Side-chain edits in a minibinder against glycine cleavage system H protein

The target is the glycine cleavage system H protein of Paramagnetospirillum magneticum. Its binding site spans strands, loops and a helical stretch, where valines and a phenylalanine lie among acidic side chains and exposed backbone groups.

Target sequence: MSSKRFTKDHEWIEVDGDVGTVGISDYAQHALGDVVFVEVPEPGRVVAKGAEAAVVESVKAASEVYSPVSGTVTAGNQAIVDQPGLVNEAAEGAAWFFKLTLSNPGEVADLMDQAAYDAYLKTLE

The starting design is a helical minibinder of 81 residues: SDDAGDDLDDAEARALIARIRRRMGERYDRFKRRLGRDAARRVFVPHYRRFREAVRRRRFGRLERILDDARREADRVERAA

This is the structural model for those sequences.
Amino acid sequence: MSSKRFTKDHEWIEVDGDVGTVGISDYAQHALGDVVFVEVPEPGRVVAKGAEAAVVESVKAASEVYSPVSGTVTAGNQAIVDQPGLVNEAAEGAAWFFKLTLSNPGEVADLMDQAAYDAYLKTLE
Amino acid sequence: SDDAGDDLDDAEARALIARIRRRMGERYDRFKRRLGRDAARRVFVPHYRRFREAVRRRRFGRLERILDDARREADRVERAA
Repeated sequence: MSSKRFTKDHEWIEVDGDVGTVGISDYAQHALGDVVFVEVPEPGRVVAKGAEAAVVESVKAASEVYSPVSGTVTAGNQAIVDQPGLVNEAAEGAAWFFKLTLSNPGEVADLMDQAAYDAYLKTLE
Repeated sequence: SDDAGDDLDDAEARALIARIRRRMGERYDRFKRRLGRDAARRVFVPHYRRFREAVRRRRFGRLERILDDARREADRVERAA
């Protein structure tokens, strides 16, 4: 059973206790093409729901990664900064972008579960 | 030593950045079709990082040269393959 929640901007979050892990969906990495650059937020940074938190770029496209929820960043994934191509290989797993401590856990309820996200994706076809 | 391109207003800069990104992306895709993703990344990532840094520093006059350098390197690698 997937515990991921999704935004309409194709970010996902997975929550364990008061810690959220954030990345981009497989749909997003496919739409970008071959990812060549990633920037992640530094630990200690406070982000609001919907704020720009990271950057992901292919040669042909650049996107902001918005935080799905409010919180304080506890880690950025240096592996994808060093090897941006991991985003194409494991977007919804090992290629997470950042972790944060949630400041407003109720915000998670506003996000799409996997079934809702899959339905949303079908509307974009 | 300033380049005339470094004096662009924001709209002109955005248009130039978009044009260079599109052209680099088109060359990347052609290269990738011939020689594969790994080779395309090895050739283009260093030039893309130069492009990104030039944009961050508002050195817009360098963007065409960065694209030309990428194209020349891609051509050399393709000929050697």

All structures and binding outcomes described here are computed, and none has been measured. Each variant is made from the current lead, the best design so far, and compared with it.

At the start, binder helix 2 sets Arg21, Met24, Tyr28 and Lys32 against the target around Asp34 and Val59 to Ala61. Binder helix 3 presents Arg37, Arg41, Val45, Tyr48 and Arg52, mainly to target residues Asp34 to Phe37 and Glu57.

When R52Q is applied in helix 3, binding to the target is predicted to weaken. Binder Arg52 lies against target Phe37 and Glu57 and forms a salt bridge with the latter. Glutamine still touches Phe37 but offers Glu57 only a neutral hydrogen bond. A new bond from binder Arg49 to the backbone of target Val36 apparently does not compensate, and the starting design remains the lead.

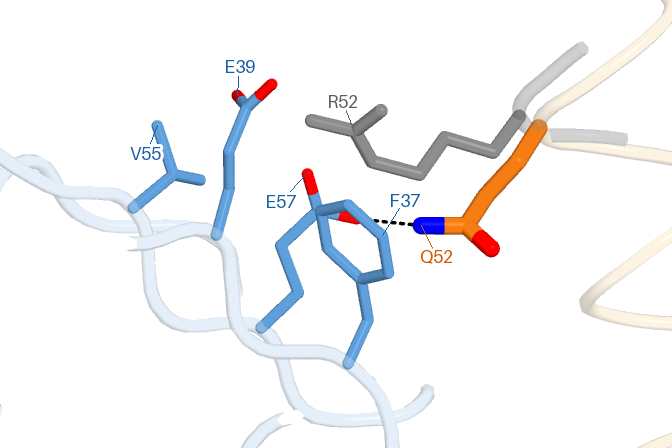
R52Q is shown with the old side chain in gray, the new one in orange, and target Phe37, Glu39, Val55 and Glu57 in blue. Throughout, dashed lines are the polar contacts of just the one model drawn; a bond that most other predictions lack is treated as absent in the text.

Where R52F is made instead, the binder's predicted affinity climbs. The ring rests against target Phe37 and Glu57, while binder Arg21 takes over the salt bridge to Glu57 and bonds to the backbone of target Ala61. Some contacts disappear, including the hydrogen bond from binder Tyr48 to target Glu57. The gain may come from adding aromatic contact while the acid keeps a charged partner. This variant becomes the current lead.

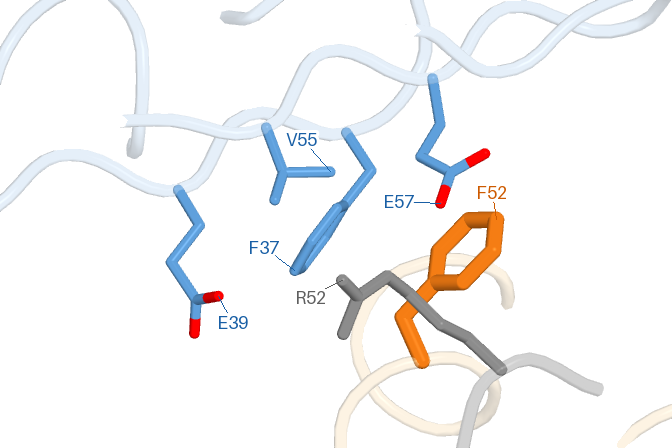
R52F is shown with target Phe37, Glu39, Val55 and Glu57.

The Y48M form of the binder is expected to grip the target far less tightly. Methionine touches target Val36 from helix 3, as tyrosine does, but binder Arg41 and Val45 lose their packing against target Gly85 and Pro84, respectively. A rigid ring may seat this helix in a way that a flexible chain cannot. Tyr48 stays.

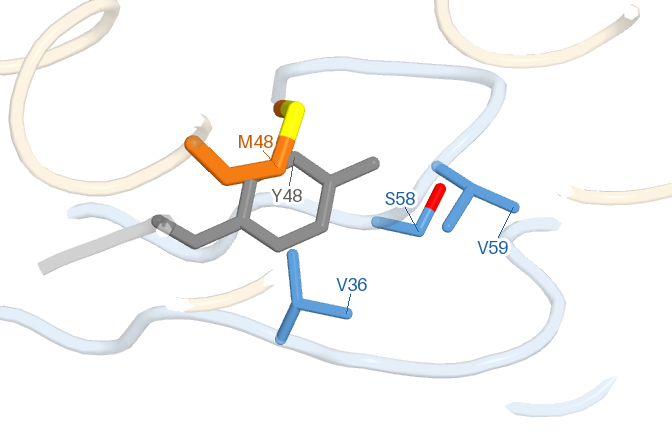
Y48M is shown with target Val36, Ser58 and Val59.

With R49K in helix 3, modelled binding persists essentially unchanged. Arginine donates a hydrogen bond to the backbone of target Val81, and lysine reaches the backbone of both Val81 and Asp82. Either long, positive side chain seems able to serve here, and the lead keeps Arg49.

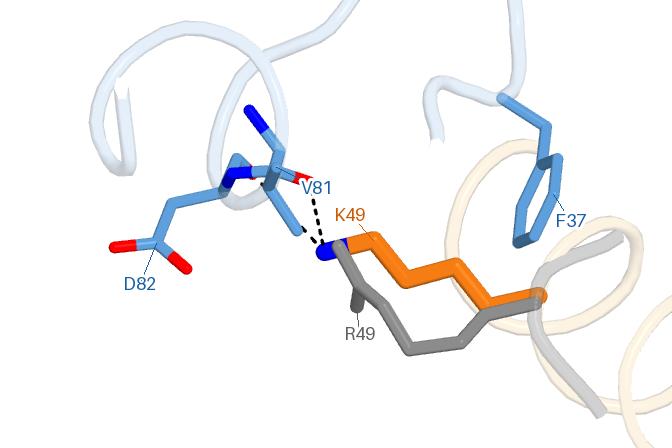
R49K is shown with target Phe37, Val81 and Asp82.

Where G25P and R41A are made together, computed affinity falls sharply. In helix 2, Gly25 only grazes target Val59, whereas proline presses against Val59 and Lys60. In helix 3, alanine gives up the hydrogen bonds that Arg41 makes to the target's Val35 backbone and Asn88, along with its contact with Gly85. Both the lost bonds and the strain of proline in a helix could contribute, but this variant cannot separate them. Neither edit is kept.

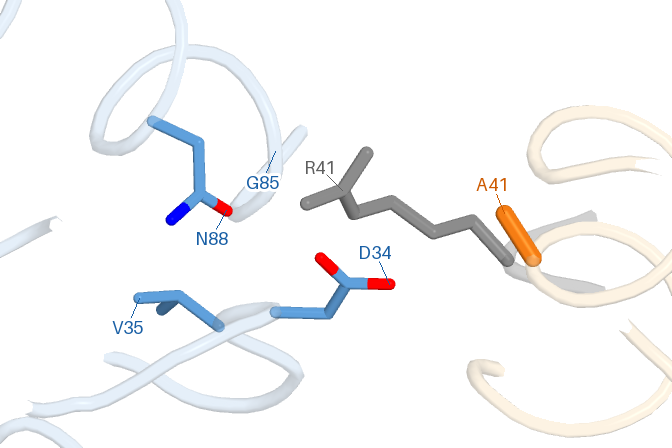
R41A is shown with target Asp34, Val35, Gly85 and Asn88.

The R41V form is predicted to hold the target much less tightly. Valine makes no lasting contact where arginine reaches target Val35, Gly85 and Asn88, and binder Val45 also parts from target Pro84. This single edit suggests that position 41 needs reach and hydrogen bonding, which a short, branched hydrocarbon lacks. The lead is unchanged.

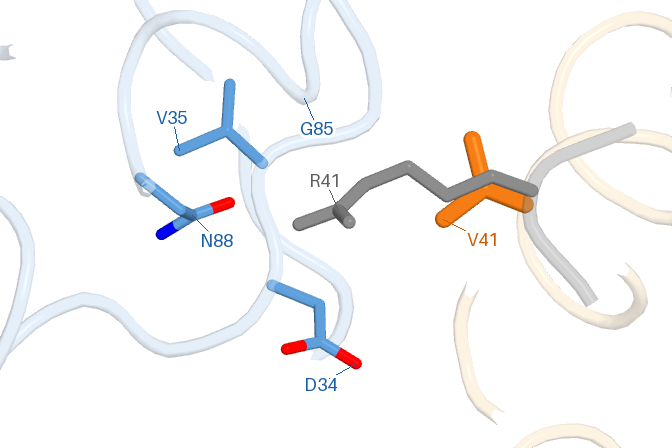
R41V is shown with target Asp34, Val35, Gly85 and Asn88.

When G25A is applied alone, binding is expected to weaken. The added methyl group makes fuller contact with target Val59, but binder Arg21 loses its hydrogen bonds to the backbone of target Ser58 and Ala61, and binder Val45 leaves target Pro84. Glycine may allow a close approach that even a small side chain disturbs, and it is retained.

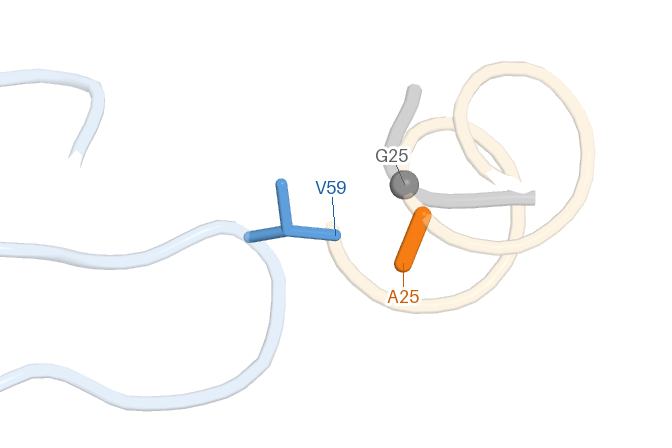
G25A is shown with target Val59.

Where F52N is made, predicted affinity is roughly preserved. Asparagine stays against target Phe37 and replaces the ring's contact with Glu57 by a hydrogen bond. Binder Tyr28 gains contact with target Val36, while binder Arg21 loses its backbone bonds to target Ser58 and Ala61. These changes may offset one another, so a ring is apparently not the only option here. The lead keeps Phe52.

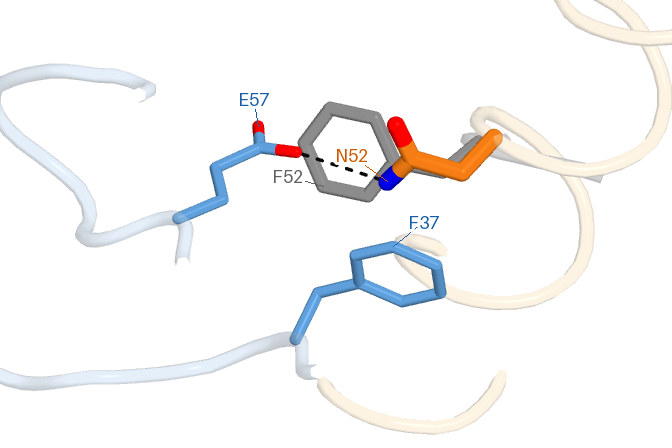
F52N is shown with target Phe37 and Glu57.

The F52M form grips the target less tightly in the prediction. Methionine touches target Phe37 and Glu57 as the ring does, and binder Arg21 again loses its bonds to target Ser58 and Ala61. Since asparagine tolerates that loss, it cannot be the whole explanation. One possibility is that this position suits compact or rigid side chains better than flexible methionine, glutamine or arginine. The edit is dropped.

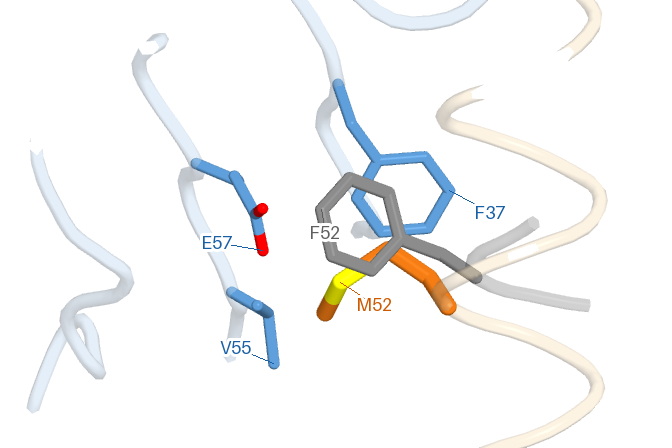
F52M is shown with target Phe37, Val55 and Glu57.

When R41Q and E53Y are applied together in helix 3, modelled binding strengthens. Gln41 keeps the hydrogen bond to the backbone of target Val35 and adds one to that of Gly85, though the bond to Asn88 goes. Tyr53 removes a negative charge from beside target Glu39 and lays a ring against Phe37. Backbone bonding, relief of repulsion and aromatic contact are all plausible contributors, so neither edit can take the credit alone. Both enter the current lead.

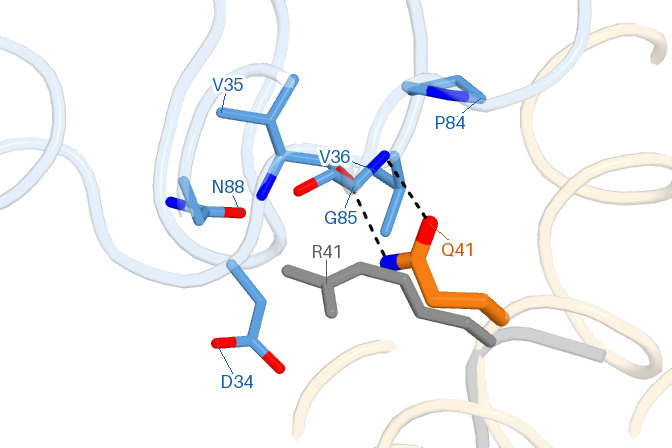
R41Q is shown with target Asp34, Val35, Val36, Pro84, Gly85 and Asn88.

Where Y28K is made in helix 2, predicted affinity drops steeply. Tyrosine hydrogen bonds to target Asp34 while its ring lies across Asp34, Val36 and Val59. Lysine forms a salt bridge with Asp34 and still meets Val36, but it loses Val59, and binder Gln41 loses its bond to target Gly85. A complementary charge seems a poor substitute for the broad ring, and Tyr28 stays.

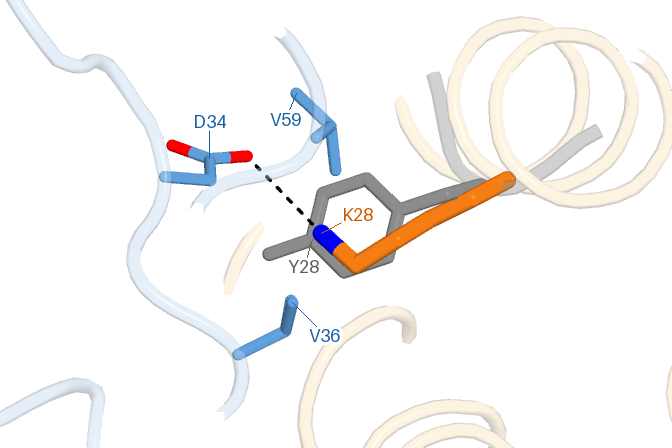
Y28K is shown with target Asp34, Val36 and Val59.

The D68E form is expected to grip the target about as tightly as the lead. Neither acid makes sustained contact with the target from this position in helix 4, which probably explains why the extra length matters little. The edit is not carried forward.

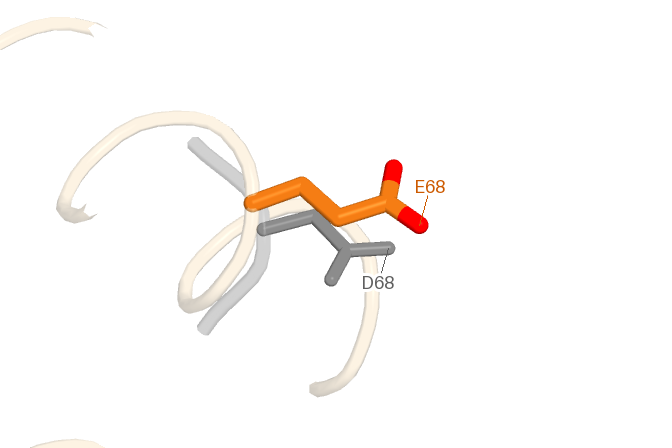
D68E is shown with no target residue near enough to be drawn.

With D29E in helix 2, computed binding stays much the same. Aspartate only brushes target Val59, and the longer glutamate brings its charge near target Asp34. Any repulsion between the acids appears to cost little here. The lead retains Asp29.

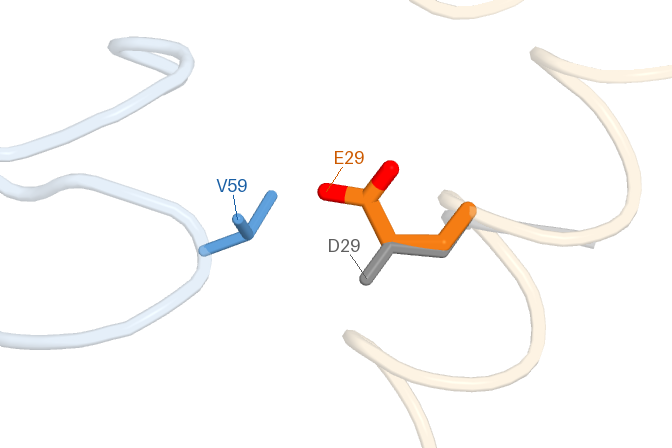
D29E is shown with target Val59.

Where Y28N is made, modelled affinity falls far below that of the lead. Asparagine loses the hydrogen bond to target Asp34 and scarcely reaches Val36 and Val59. Together with the lysine variant, this suggests that position 28 needs to cover the valines and reach the acid at once, as tyrosine does. The edit is discarded.

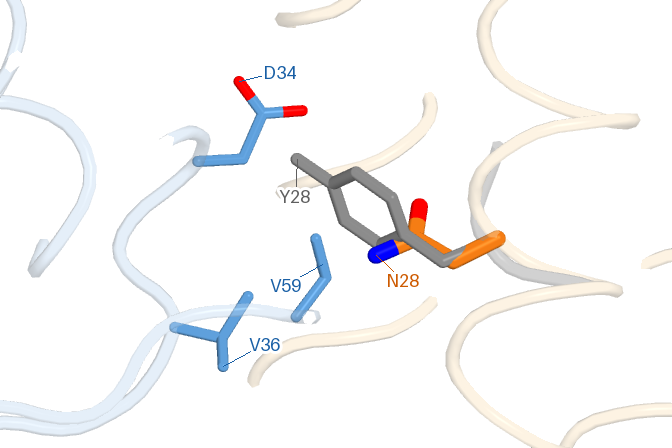
Y28N is shown with target Asp34, Val36 and Val59.

The form carrying Q41L and Y53E is predicted to hold the target less tightly. The leucine side chain cannot hydrogen bond to the backbone of target Val35 or Gly85 and only skims that surface, while the restored Glu53 gives up contact with target Phe37. Either loss could account for the decline, and the lead keeps Gln41 and Tyr53.

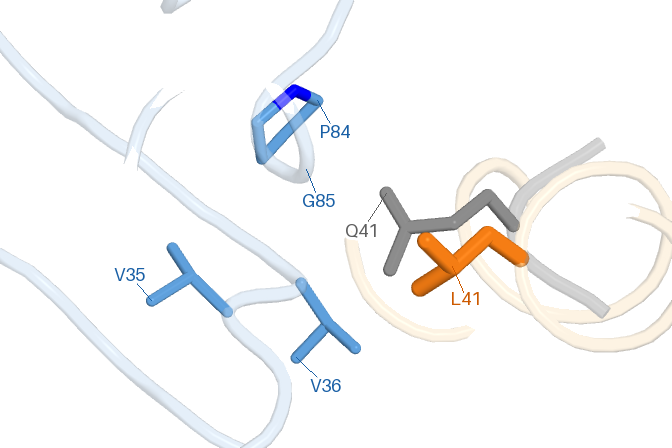
Q41L is shown with target Val35, Val36, Pro84 and Gly85.

When Y48F is applied, binding is expected to remain about level. Phenylalanine lies against target Val36 and Val59 just as tyrosine does in the current lead. Set beside the large loss with methionine, this points to the ring as the useful feature and the hydroxyl as dispensable. Tyr48 is retained.

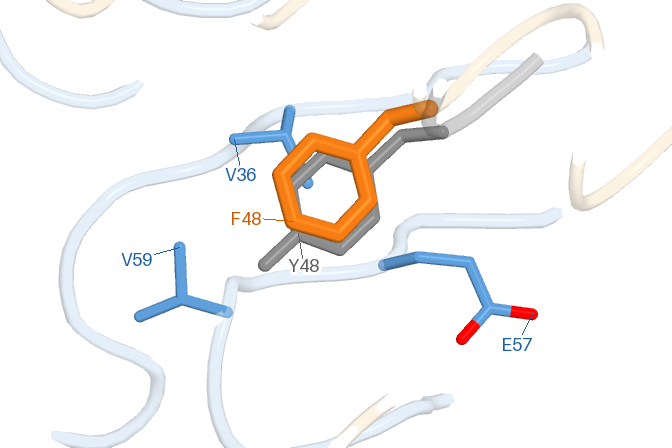
Y48F is shown with target Val36, Glu57 and Val59.

Where F51V is made in helix 3, predicted affinity rises. Neither side chain has a stable contact with the target, although the neighboring binder Phe52 gains one with target Glu39. The smaller residue may let the helix settle differently, but the contacts do not establish a cause. This variant becomes the current lead.

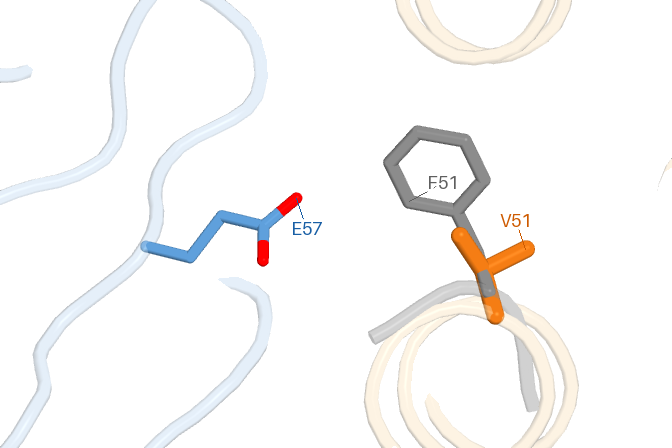
F51V is shown with target Glu57.

The best design overall carries R41Q, F51V, R52F and E53Y. It is predicted to bind far better than the starting design, and its interface is modelled with confidence.

Final sequence: SDDAGDDLDDAEARALIARIRRRMGERYDRFKRRLGRDAAQRVFVPHYRRVFYAVRRRRFGRLERILDDARREADRVERAA

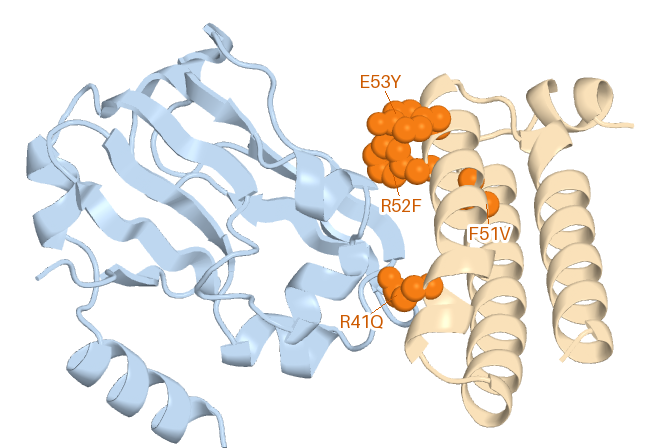
The final complex is shown with the target in pale blue, the binder in pale orange, and side chains that differ from the start as orange spheres.

For this target, the predictions favor a binder that lays aromatic rings over the exposed hydrophobic residues. Tyrosine at binder position 28 covers target Val36 and Val59 and bonds to Asp34, and either tyrosine or phenylalanine at position 48 covers Val36. Binder Phe52 and Tyr53 meet target Phe37, although asparagine does about as well at 52 and Tyr53 is assessed only in paired edits. Away from direct contact, valine is preferred to phenylalanine at 51.

Around these rings, the predictions favor long polar side chains that reach the target backbone: glutamine or arginine at binder position 41 for Val35, and arginine or lysine at 49 for Val81. In the final model, binder Arg21, Lys32, Arg37 and Arg56 also pair with target Glu57, Asp34, Glu89 and Glu39, respectively, though no variant edits those positions. The changes to avoid are removing the ring at 28 or 48, placing an aliphatic side chain at 41, using methionine or glutamine at 52, and adding bulk at Gly25.